The target was an osmotin (thaumatin-like protein) from a fungus of the order Pleosporales, and the sequence used may be one domain of it. The site lay across several strands and their neighbouring loops, where acidic side chains sat among polar and aromatic ones. The binder was a 126-residue nanobody (VHH).

Target sequence: MFSRGFFGAVALQSLIASALAGQAIINNHCGYDVTVLSTATNAQTTLNAGGTHTEPLSGQASLKIAKDPSLLWAHGITQFEYSVTNTLWYDISLIDCANGQDGSGCPGHDGGIKLEASGGNCKVAHCPANAYCPEQAYWVWNDDKATKSCEDGQAGGDVTMTLCSGGGQKRSVAGRIAY

Starting binder: QVQLQESGGGLVQAGGSLTLSCAVSGLTFDMYIIGWFRQAPGKEREFVAAINGALGTTYYTDSVKGRFTISRDNAKNTVFLQMNSLKPEDTAVYYCAARRFSPAGGPYEEESYAYWGQGTQVTVSS

Folding the sequences together gives this model.
């Protein structure tokens, strides 16, 4: 019957979630729906065009993003990868969707993919639309410049992936668009 | 640069013990699984054990369960393989390797490992 001692373990998870207050977020700015499978929750959800997916950060996860649910365990997924230890580590992975330097099989790549963390000094990963971007996303296993973190070793905070984020060379003048 | 450097190999009597070390530098440990593979002369390289850098989850091939223990020292980015109750069939070159945590395929599949050490010889005499 006593569960207050066990609140230590549950409180540790709650403290980590509360104290870090961190969410993994996917904004789908593409004109098509995707399916999201989270290795943290084992849930598969449809993320409609224009929609937002939100879940609590776990200790480590991949959110696997496919245009068709049949591709979740095959070639054709963009992945949002992260680990939360003393530091928040995150990256975009195209290893399971790219063909050489061609990212056309990768959900969101046709409009650019951005991954960023809330926090003062967090590195942004931004793969421009249709670009080969090995310092911004994994295309092969050893693209290790693609892993990002926050300066000062911050843990927690929100981590947000935007599919079809825009960016890269645009016809706009005037510098209205941030890269 | 990513480097994996094995040490601790040598000659040991059957029933004895040996500890291998793998010093890892140039990668973000918390995003990788570190594994040990071995190759006996004339044989295919085979999986031995692995550890997830962030979660600490461990994996073992059946023939070493209960005899080998994989661990890590977070302060030194070093992975250890404690090998007890050694048998002559454990004689091999032992390789440390690193892979991303997320790809399809389990920690058993050597083709998912991007980085490899040079290997260290373990010889178990009868």
């Amino acid at each position: 019957m006593f569960s207050r001692g066990f609140f230590g373990a549950v409180a540790l998870q709650s403290l980590i979630a509360s104290a870090l207050a961190g969410q993994a977020i996917i904004n789908n700015h593409c004109g098509y729906d995707v399916t999201v499978l989270s290795t943290a929750t084992n849930a598969q959800t449809t993320l409609n065009a224009g929609g937002t997916h939100t879940e609590p950060l776990s200790g480590q996860a991949s959110l696997k993003i496919a245009k068709d649910p049949s591709l979740l365990w095959a070639h054709g997924i963009t992945q949002f990868e992260y680990s939360v230890t003393n530091t928040l580590w995150y990256d975009i992975s195209l290893i399971d969707c790219a063909n050489g330097q061609d990212g056309s099989g990768c959900p969101g790549h046709d409009g650019g993919i951005k991954l960023e963390a809330s926090g003062g000094n967090c590195k942004v990963a931004h793969c421009p639309a249709n670009a080969y971007c090995p310092e911004q996303a994994y295309w092969v296993w050893n693209d290790d410049k693609a892993t990002k973190s926050c300066e000062d070793g911050q843990a927690g905070g929100d981590v947000t992936m935007t599919l079809c984020s825009g960016g890269g060379q645009k016809r706009s003048v005037a510098g209205r668009i941030a890269y | 640069q990513v480097q994996l450097q094995e040490s601790g190999g040598g000659l040991v009597q059957a029933g004895g013990s040996l500890t291998l070390s793998c010093a890892v530098s140039g990668l973000t440990f918390d995003m990788y699984i570190i594994g040990w593979f071995r190759q006996a002369p004339g044989k295919e390289r085979e999986f031995v054990a692995a550890i997830n850098g962030a979660l600490g989850t461990t994996y073992y091939t059946d023939s070493v369960k209960g005899r080998f223990t994989i661990s890590r020292d977070n302060a030194k980015n070093t992975v250890f393989l404690q090998m007890n109750s050694l048998k002559p069939e454990d004689t091999a070159v032992y390789y440390c390797a690193a892979r991303r945590f997320s790809p399809a395929g389990g920690p058993y599949e050597e083709e998912s490992y991007a980085y490899w050490g040079q290997g260290t010889q373990v010889t178990v005499s009868s």

None of these binders was made or tested; all structures and binding effects were computed. Residues are numbered sequentially along each chain, not by an antibody scheme.

Initially, the binder's CDR1 lay against target residues including S83 and W89, CDR2 met Q60, and CDR3 reached from Q60 past E81 to W141 and D144. Each step added mutations to the best design so far, called the reference, and was compared with it.

## Step 1: F101T+Y115K

The F101T+Y115K variant was predicted to bind far less avidly than the reference, here the starting binder. In CDR3, F101 had rested against target Q60, A61 and E81, while Y115 had touched N142 and hydrogen-bonded to D144. The variant could not be placed reliably. Losing either aromatic side chain could have been responsible, and neither mutation was kept.

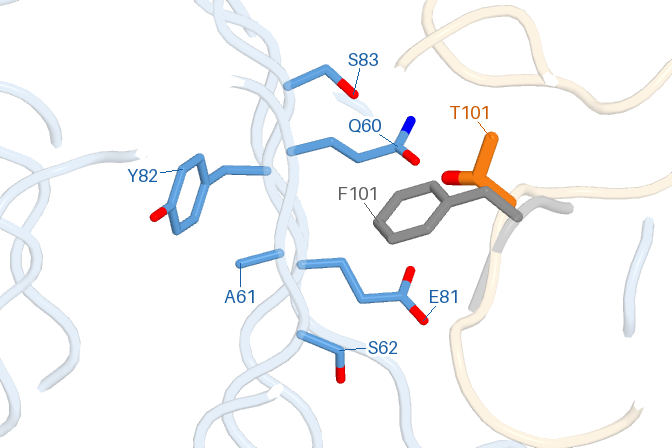
F101T laid onto the earlier pose near target Q60, A61 and E81, with the old side chain gray, the new one orange and target residues blue. These views use one predicted model apiece and draw its polar contacts as dashes; the discussion ignores those that don't recur across predictions.

## Step 2: R100E+F101N

In the model, R100E+F101N seemed to bind far less strongly than the reference, and it was dropped. Binder R100, in CDR3, had formed salt bridges with target E81 and D91, hydrogen-bonded to Y138 and leaned on Y138 and W141. No dependable pose emerged for the variant. Glutamate would presumably repel the acidic pair, and asparagine lacks the ring of F101, but these effects were not separated.

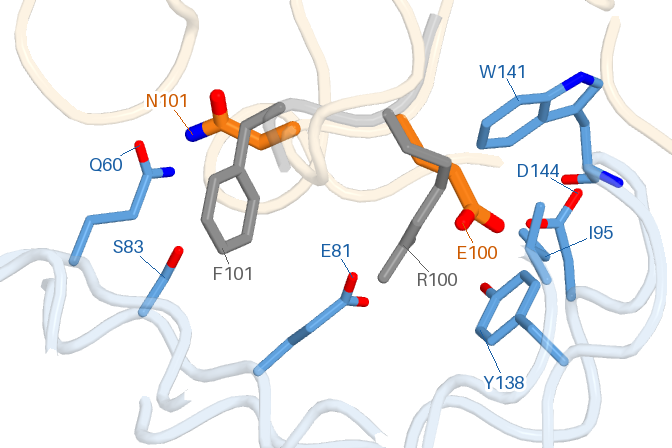
R100E+F101N laid onto the earlier pose, with target Q60, E81, Y138 and W141.

## Step 3: A54M

If A54M were made, binding would be expected to suffer badly. Binder A54, in CDR2, had only grazed target Q60, S83 and T85, yet methionine left the binder without a well-defined placement. The light contact may have marked a gap too narrow for a long side chain. Alanine stayed.

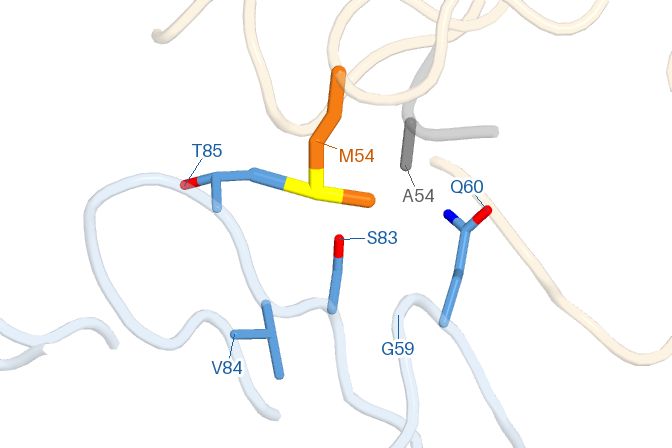
A54M beside target Q60, S83 and T85.

## Step 4: S102F

By the prediction, S102F should bind much less tightly than the reference. This CDR3 serine had hydrogen-bonded to target E81. Phenylalanine spread over Q60, A61, S62 and E81 but could not supply that bond. Binder S112 gained contact with target W141, while binder M31 lost its packing against E81 and Y82, and binder F101 lost A61. The ring probably disturbed its neighbours as well as removing a polar contact, and it was not kept.

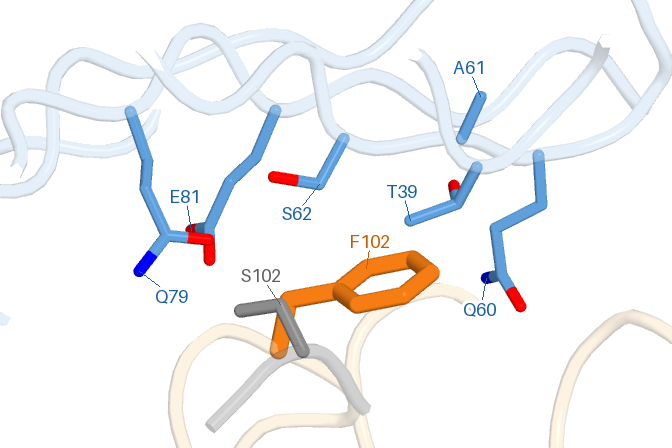
S102F among target Q60, A61, S62 and E81.

## Step 5: L55F+E111Y

With L55F+E111Y, the model suggested, the binder may well bind less avidly. In CDR2, L55 had lain against target Q60, and phenylalanine reached G59 as well. CDR3 position 111 only brushed target W141, whether as glutamate or tyrosine. These contacts did not explain the decline, and the reference was unchanged.

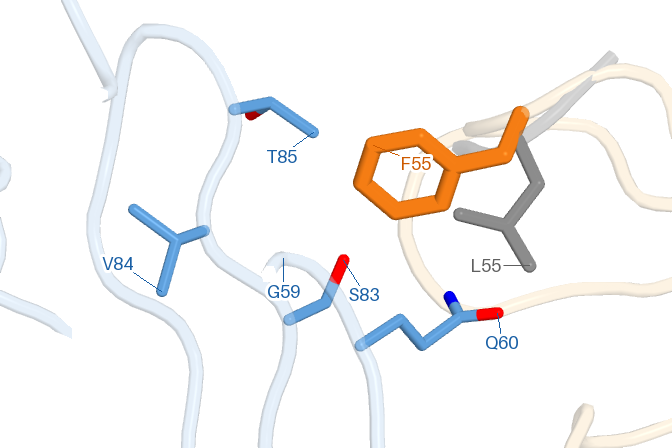
L55F next to target G59 and Q60.

## Step 6: F101I

The F101I variant was judged likely, on computation, to bind far less avidly than the reference. The binder's phenylalanine had covered target Q60, A61 and E81, and with isoleucine no trustworthy pose was found. This single mutation suggested that hydrophobicity alone was insufficient and that the broad, flat ring mattered. F101 was retained.

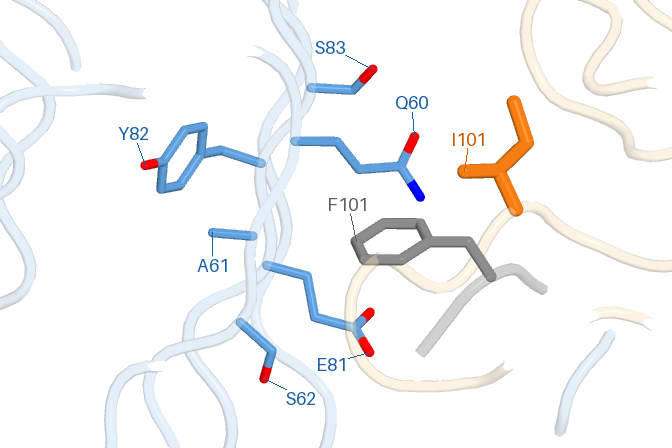
F101I against target Q60, A61 and E81.

## Step 7: P103E+Y108E

The modelled P103E+Y108E variant seemed to bind more strongly than the reference. The contacts offered no clear reason. Binder P103 had rested on target W141, whereas E103 sat near the like-charged target D96, and binder R100 also lost its packing against W141. Position 108 made no consistent target contact before or after. Both CDR3 mutations went into the new reference, with neither credited alone.

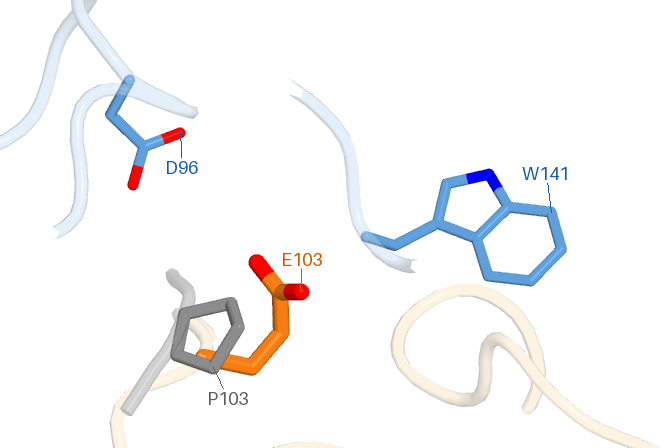
P103E with target D96 and W141.

## Step 8: A104R+G105D

If A104R+G105D were made, predicted binding would improve. Neither CDR3 position had been in steady contact with the target. R104 now formed a salt bridge with target D96, lay against W73 and A74, and hydrogen-bonded to their backbone. Binder S102 also gained a backbone hydrogen bond to target K64, while D105 found no lasting partner.

Arginine's reach and positive charge plausibly extended the interface onto these loops, although it was never tried without G105D. The pair was carried forward alongside P103E+Y108E.

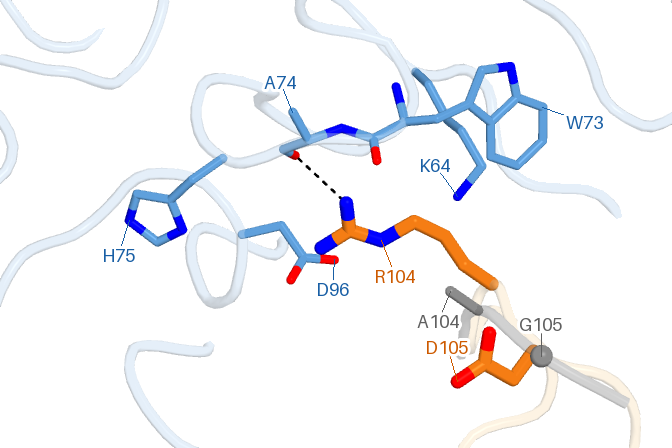
A104R+G105D with target K64, W73, A74 and D96.

## Step 9: N52D+E103I

The N52D+E103I variant was expected to bind much less tightly than the reference and was discarded. Binder N52, in CDR2, had hydrogen-bonded to target Q60, while binder E103 by now had no steady contact. The variant's placement was uncertain. Aspartate would add a charge and remove the amide's hydrogen-bond donor, but isoleucine might also have altered the CDR3 loop.

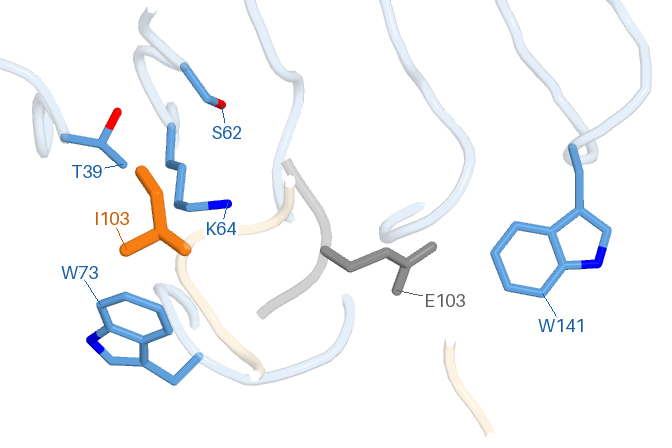
E103I laid onto the earlier pose near target K64, W73 and W141.

## Step 10: F101I+Y115F

With F101I+Y115F, the binder was predicted to bind far less avidly, so the reference stood. The mutations removed the ring that had covered target Q60, A61 and E81, and the hydroxyl of the tyrosine that had bonded to D144. No reliable pose remained. F101I alone had been very damaging in step 6, so this result said little about Y115F.

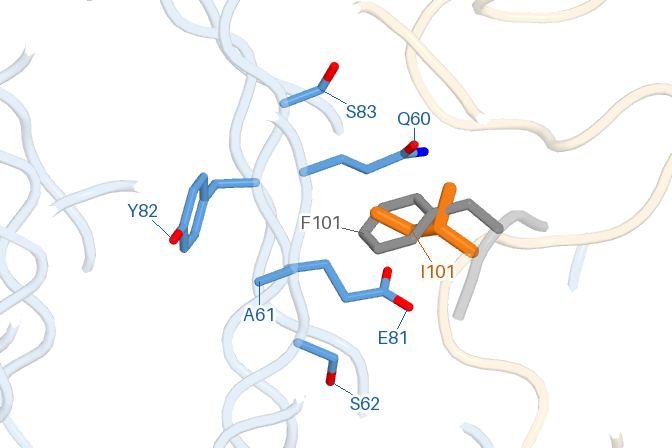
F101I beside target Q60, A61 and E81.

## Step 11: F101T+A114L

The computed F101T+A114L variant looked likely to bind far less avidly than the reference and was set aside. Binder F101 had lain over target Q60, A61 and E81, and A114, later in CDR3, had touched W141. The new contacts could not be established. Every variant lacking F101 had behaved this way, which made threonine the likelier cause without clearing leucine.

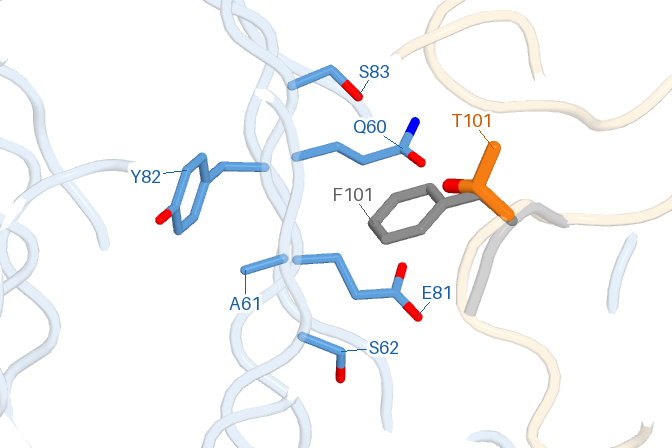
F101T laid onto the earlier pose at target Q60, A61 and E81.

## Step 12: Y32F+A114M

In the model, Y32F+A114M seemed to bind about as strongly as the reference, which stayed in place. Removing the hydroxyl from Y32 in CDR1 cost its hydrogen bond to target D144, and F32 had no regular contact. Binder M114 met target W141, as alanine had. Either the bond contributed little or methionine made up for it.

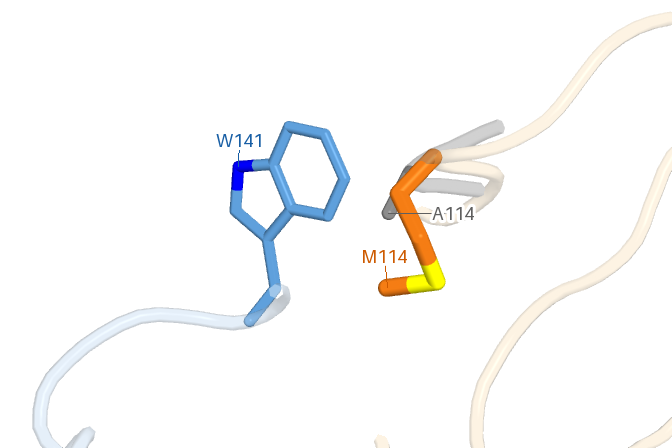
A114M next to target W141.

## Step 13: R100V

If R100V were made, binding would be severely compromised, according to the prediction. The binder's arginine had paired with target E81 and D91, and had both touched and hydrogen-bonded to Y138. Short, uncharged valine could supply neither the salt bridges nor the side-chain hydrogen bond, and the variant had no convincing pose. This pointed to R100 as an anchor in its own right, and it was kept.

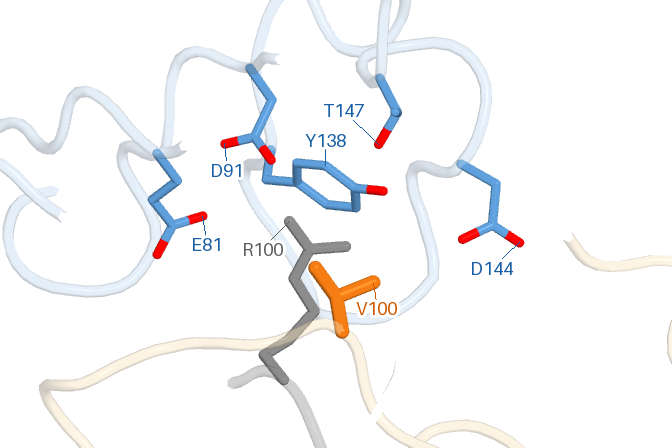
R100V with target E81, D91 and Y138.

## Step 14: S102R+S112G

As modelled, S102R+S112G should bind much less tightly than the reference. Binder S102 had hydrogen-bonded to target E81 and, through its backbone, to K64. Arginine instead paired with D96 and leaned on W141, which G112 in CDR3 only skimmed. Binder E103 gained contact with target T39, but binder R104 lost its bond to the W73 backbone. The new salt bridge apparently did not repay these losses, though glycine may also have loosened the loop. Both mutations were dropped.

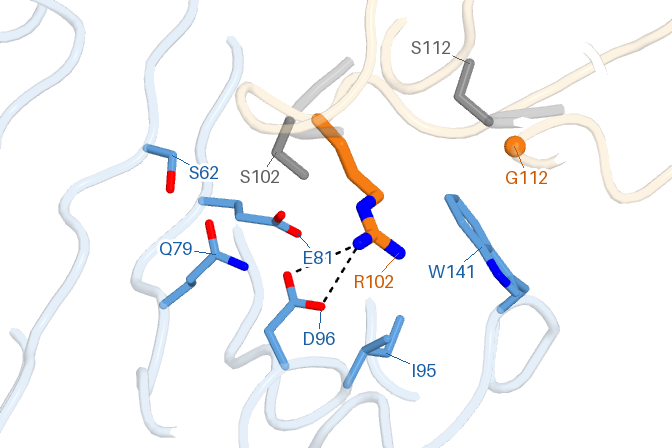
S102R+S112G with target E81, D96 and W141.

## Step 15: G26F+S102D

With G26F+S102D, the binder may well bind far less avidly, the prediction indicated. Binder D102 still touched target E81, but a like charge replaced the hydrogen bond. Binder R104 lost its packing against W73 and A74 and its bond to the W73 backbone. In CDR1, G26 had lightly brushed target D144, and F26 made no steady contact. Repulsion at E81 was a plausible cause, though not isolated, and the pair was not kept.

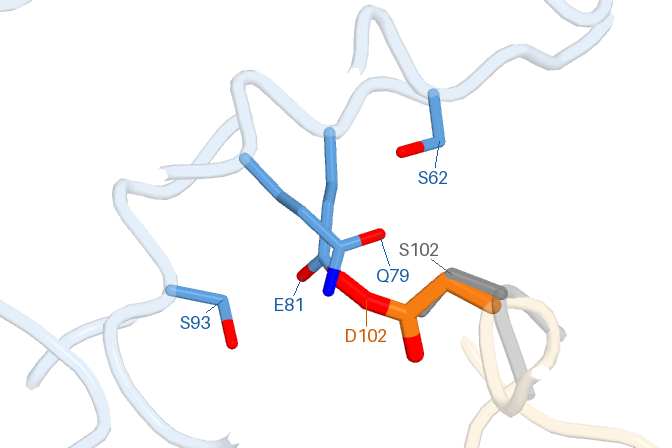
S102D near target S62, Q79 and E81.

## Step 16: Y32L+A114V

The Y32L+A114V variant was predicted to bind about as well as the reference and did not replace it. Binder position 32 exchanged its hydrogen bond to target D144 for packing against W141. Binder V114 kept alanine's contact with that tryptophan, and R100 regained its own. Meanwhile, binder R104 lost its contacts with target A74 and its salt bridge to D96. Gains around W141 may have balanced the losses elsewhere.

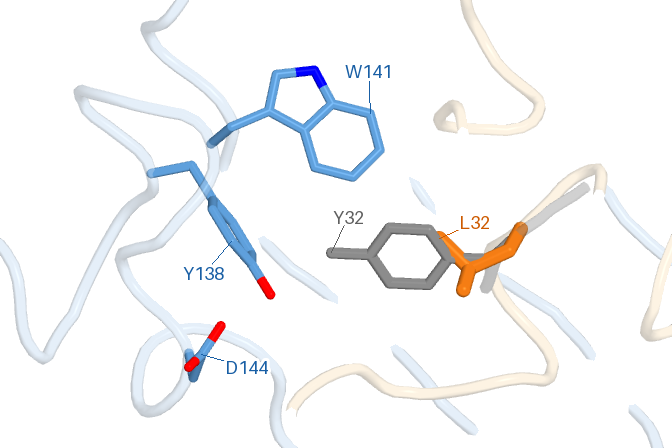
Y32L with target Y138, W141 and D144.

## Step 17: L55Y

The modelled L55Y variant seemed to bind less strongly than the reference, so leucine stayed. Tyrosine preserved the packing against target G59 and Q60 and added hydrogen bonds to the backbone of G59 and V84, while binder S102 lost its backbone bond to K64. Together with step 5, this hinted that an aromatic ring fitted this CDR2 position poorly despite its added contacts.

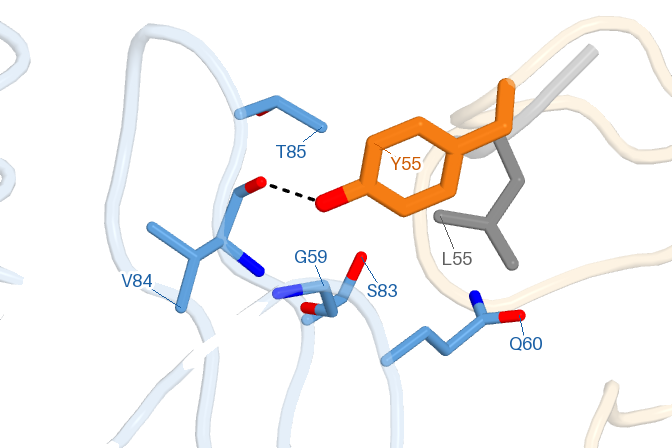
L55Y beside target G59, Q60 and V84.

## Step 18: A114F

By the prediction, A114F should bind more tightly than the reference, and it was carried forward. Both the old and new binder side chains rested on target W141. Phenylalanine probably covered more of the tryptophan's broad ring than a methyl group could. With no accompanying mutation, the gain could be assigned to this position.

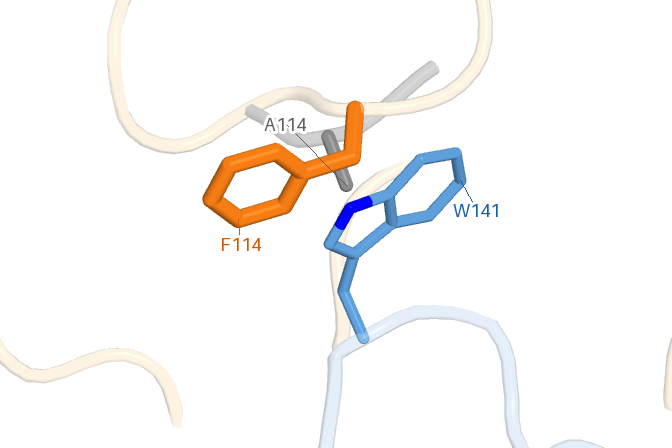
A114F against target W141.

## The final design

The best design was that of step 18, carrying P103E+A104R+G105D+Y108E+A114F, all in CDR3. It was predicted to bind far better than the starting binder, and its interface was modelled with confidence.

Final binder: QVQLQESGGGLVQAGGSLTLSCAVSGLTFDMYIIGWFRQAPGKEREFVAAINGALGTTYYTDSVKGRFTISRDNAKNTVFLQMNSLKPEDTAVYYCAARRFSERDGPEEEESYFYWGQGTQVTVSS

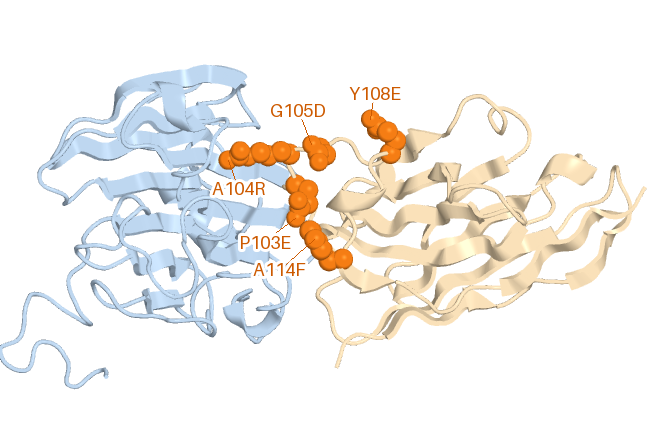
The whole final complex, with the target pale blue, the binder pale orange and side chains that differ from the start as orange spheres.

## What the target wanted

The predictions favoured a CDR3 core of arginine at 100 for target E81, D91 and Y138, phenylalanine at 101 over Q60, A61 and E81, and a small hydrogen-bond donor, serine, at 102 beside E81. Around it, they favoured an aromatic ring at 114 against W141 and, introduced together with G105D, arginine at 104 reaching W73, A74 and D96. P103E+Y108E also helped, for reasons the contacts did not reveal.

Binder T28, D30 and M31 held the region around target S83 and W89, but were never varied. Binder N52 and Y115 hydrogen-bonded to target Q60 and D144, respectively, and were changed only in pairs, so their individual needs remained uncertain. Position 32 accepted phenylalanine or leucine when 114 changed too.

The predictions argued most strongly against the replacements tried at binder positions 100 to 102, including acidic side chains near target E81. They also disfavoured extra bulk in CDR2, preferring alanine to methionine at 54 and leucine to an aromatic ring at 55.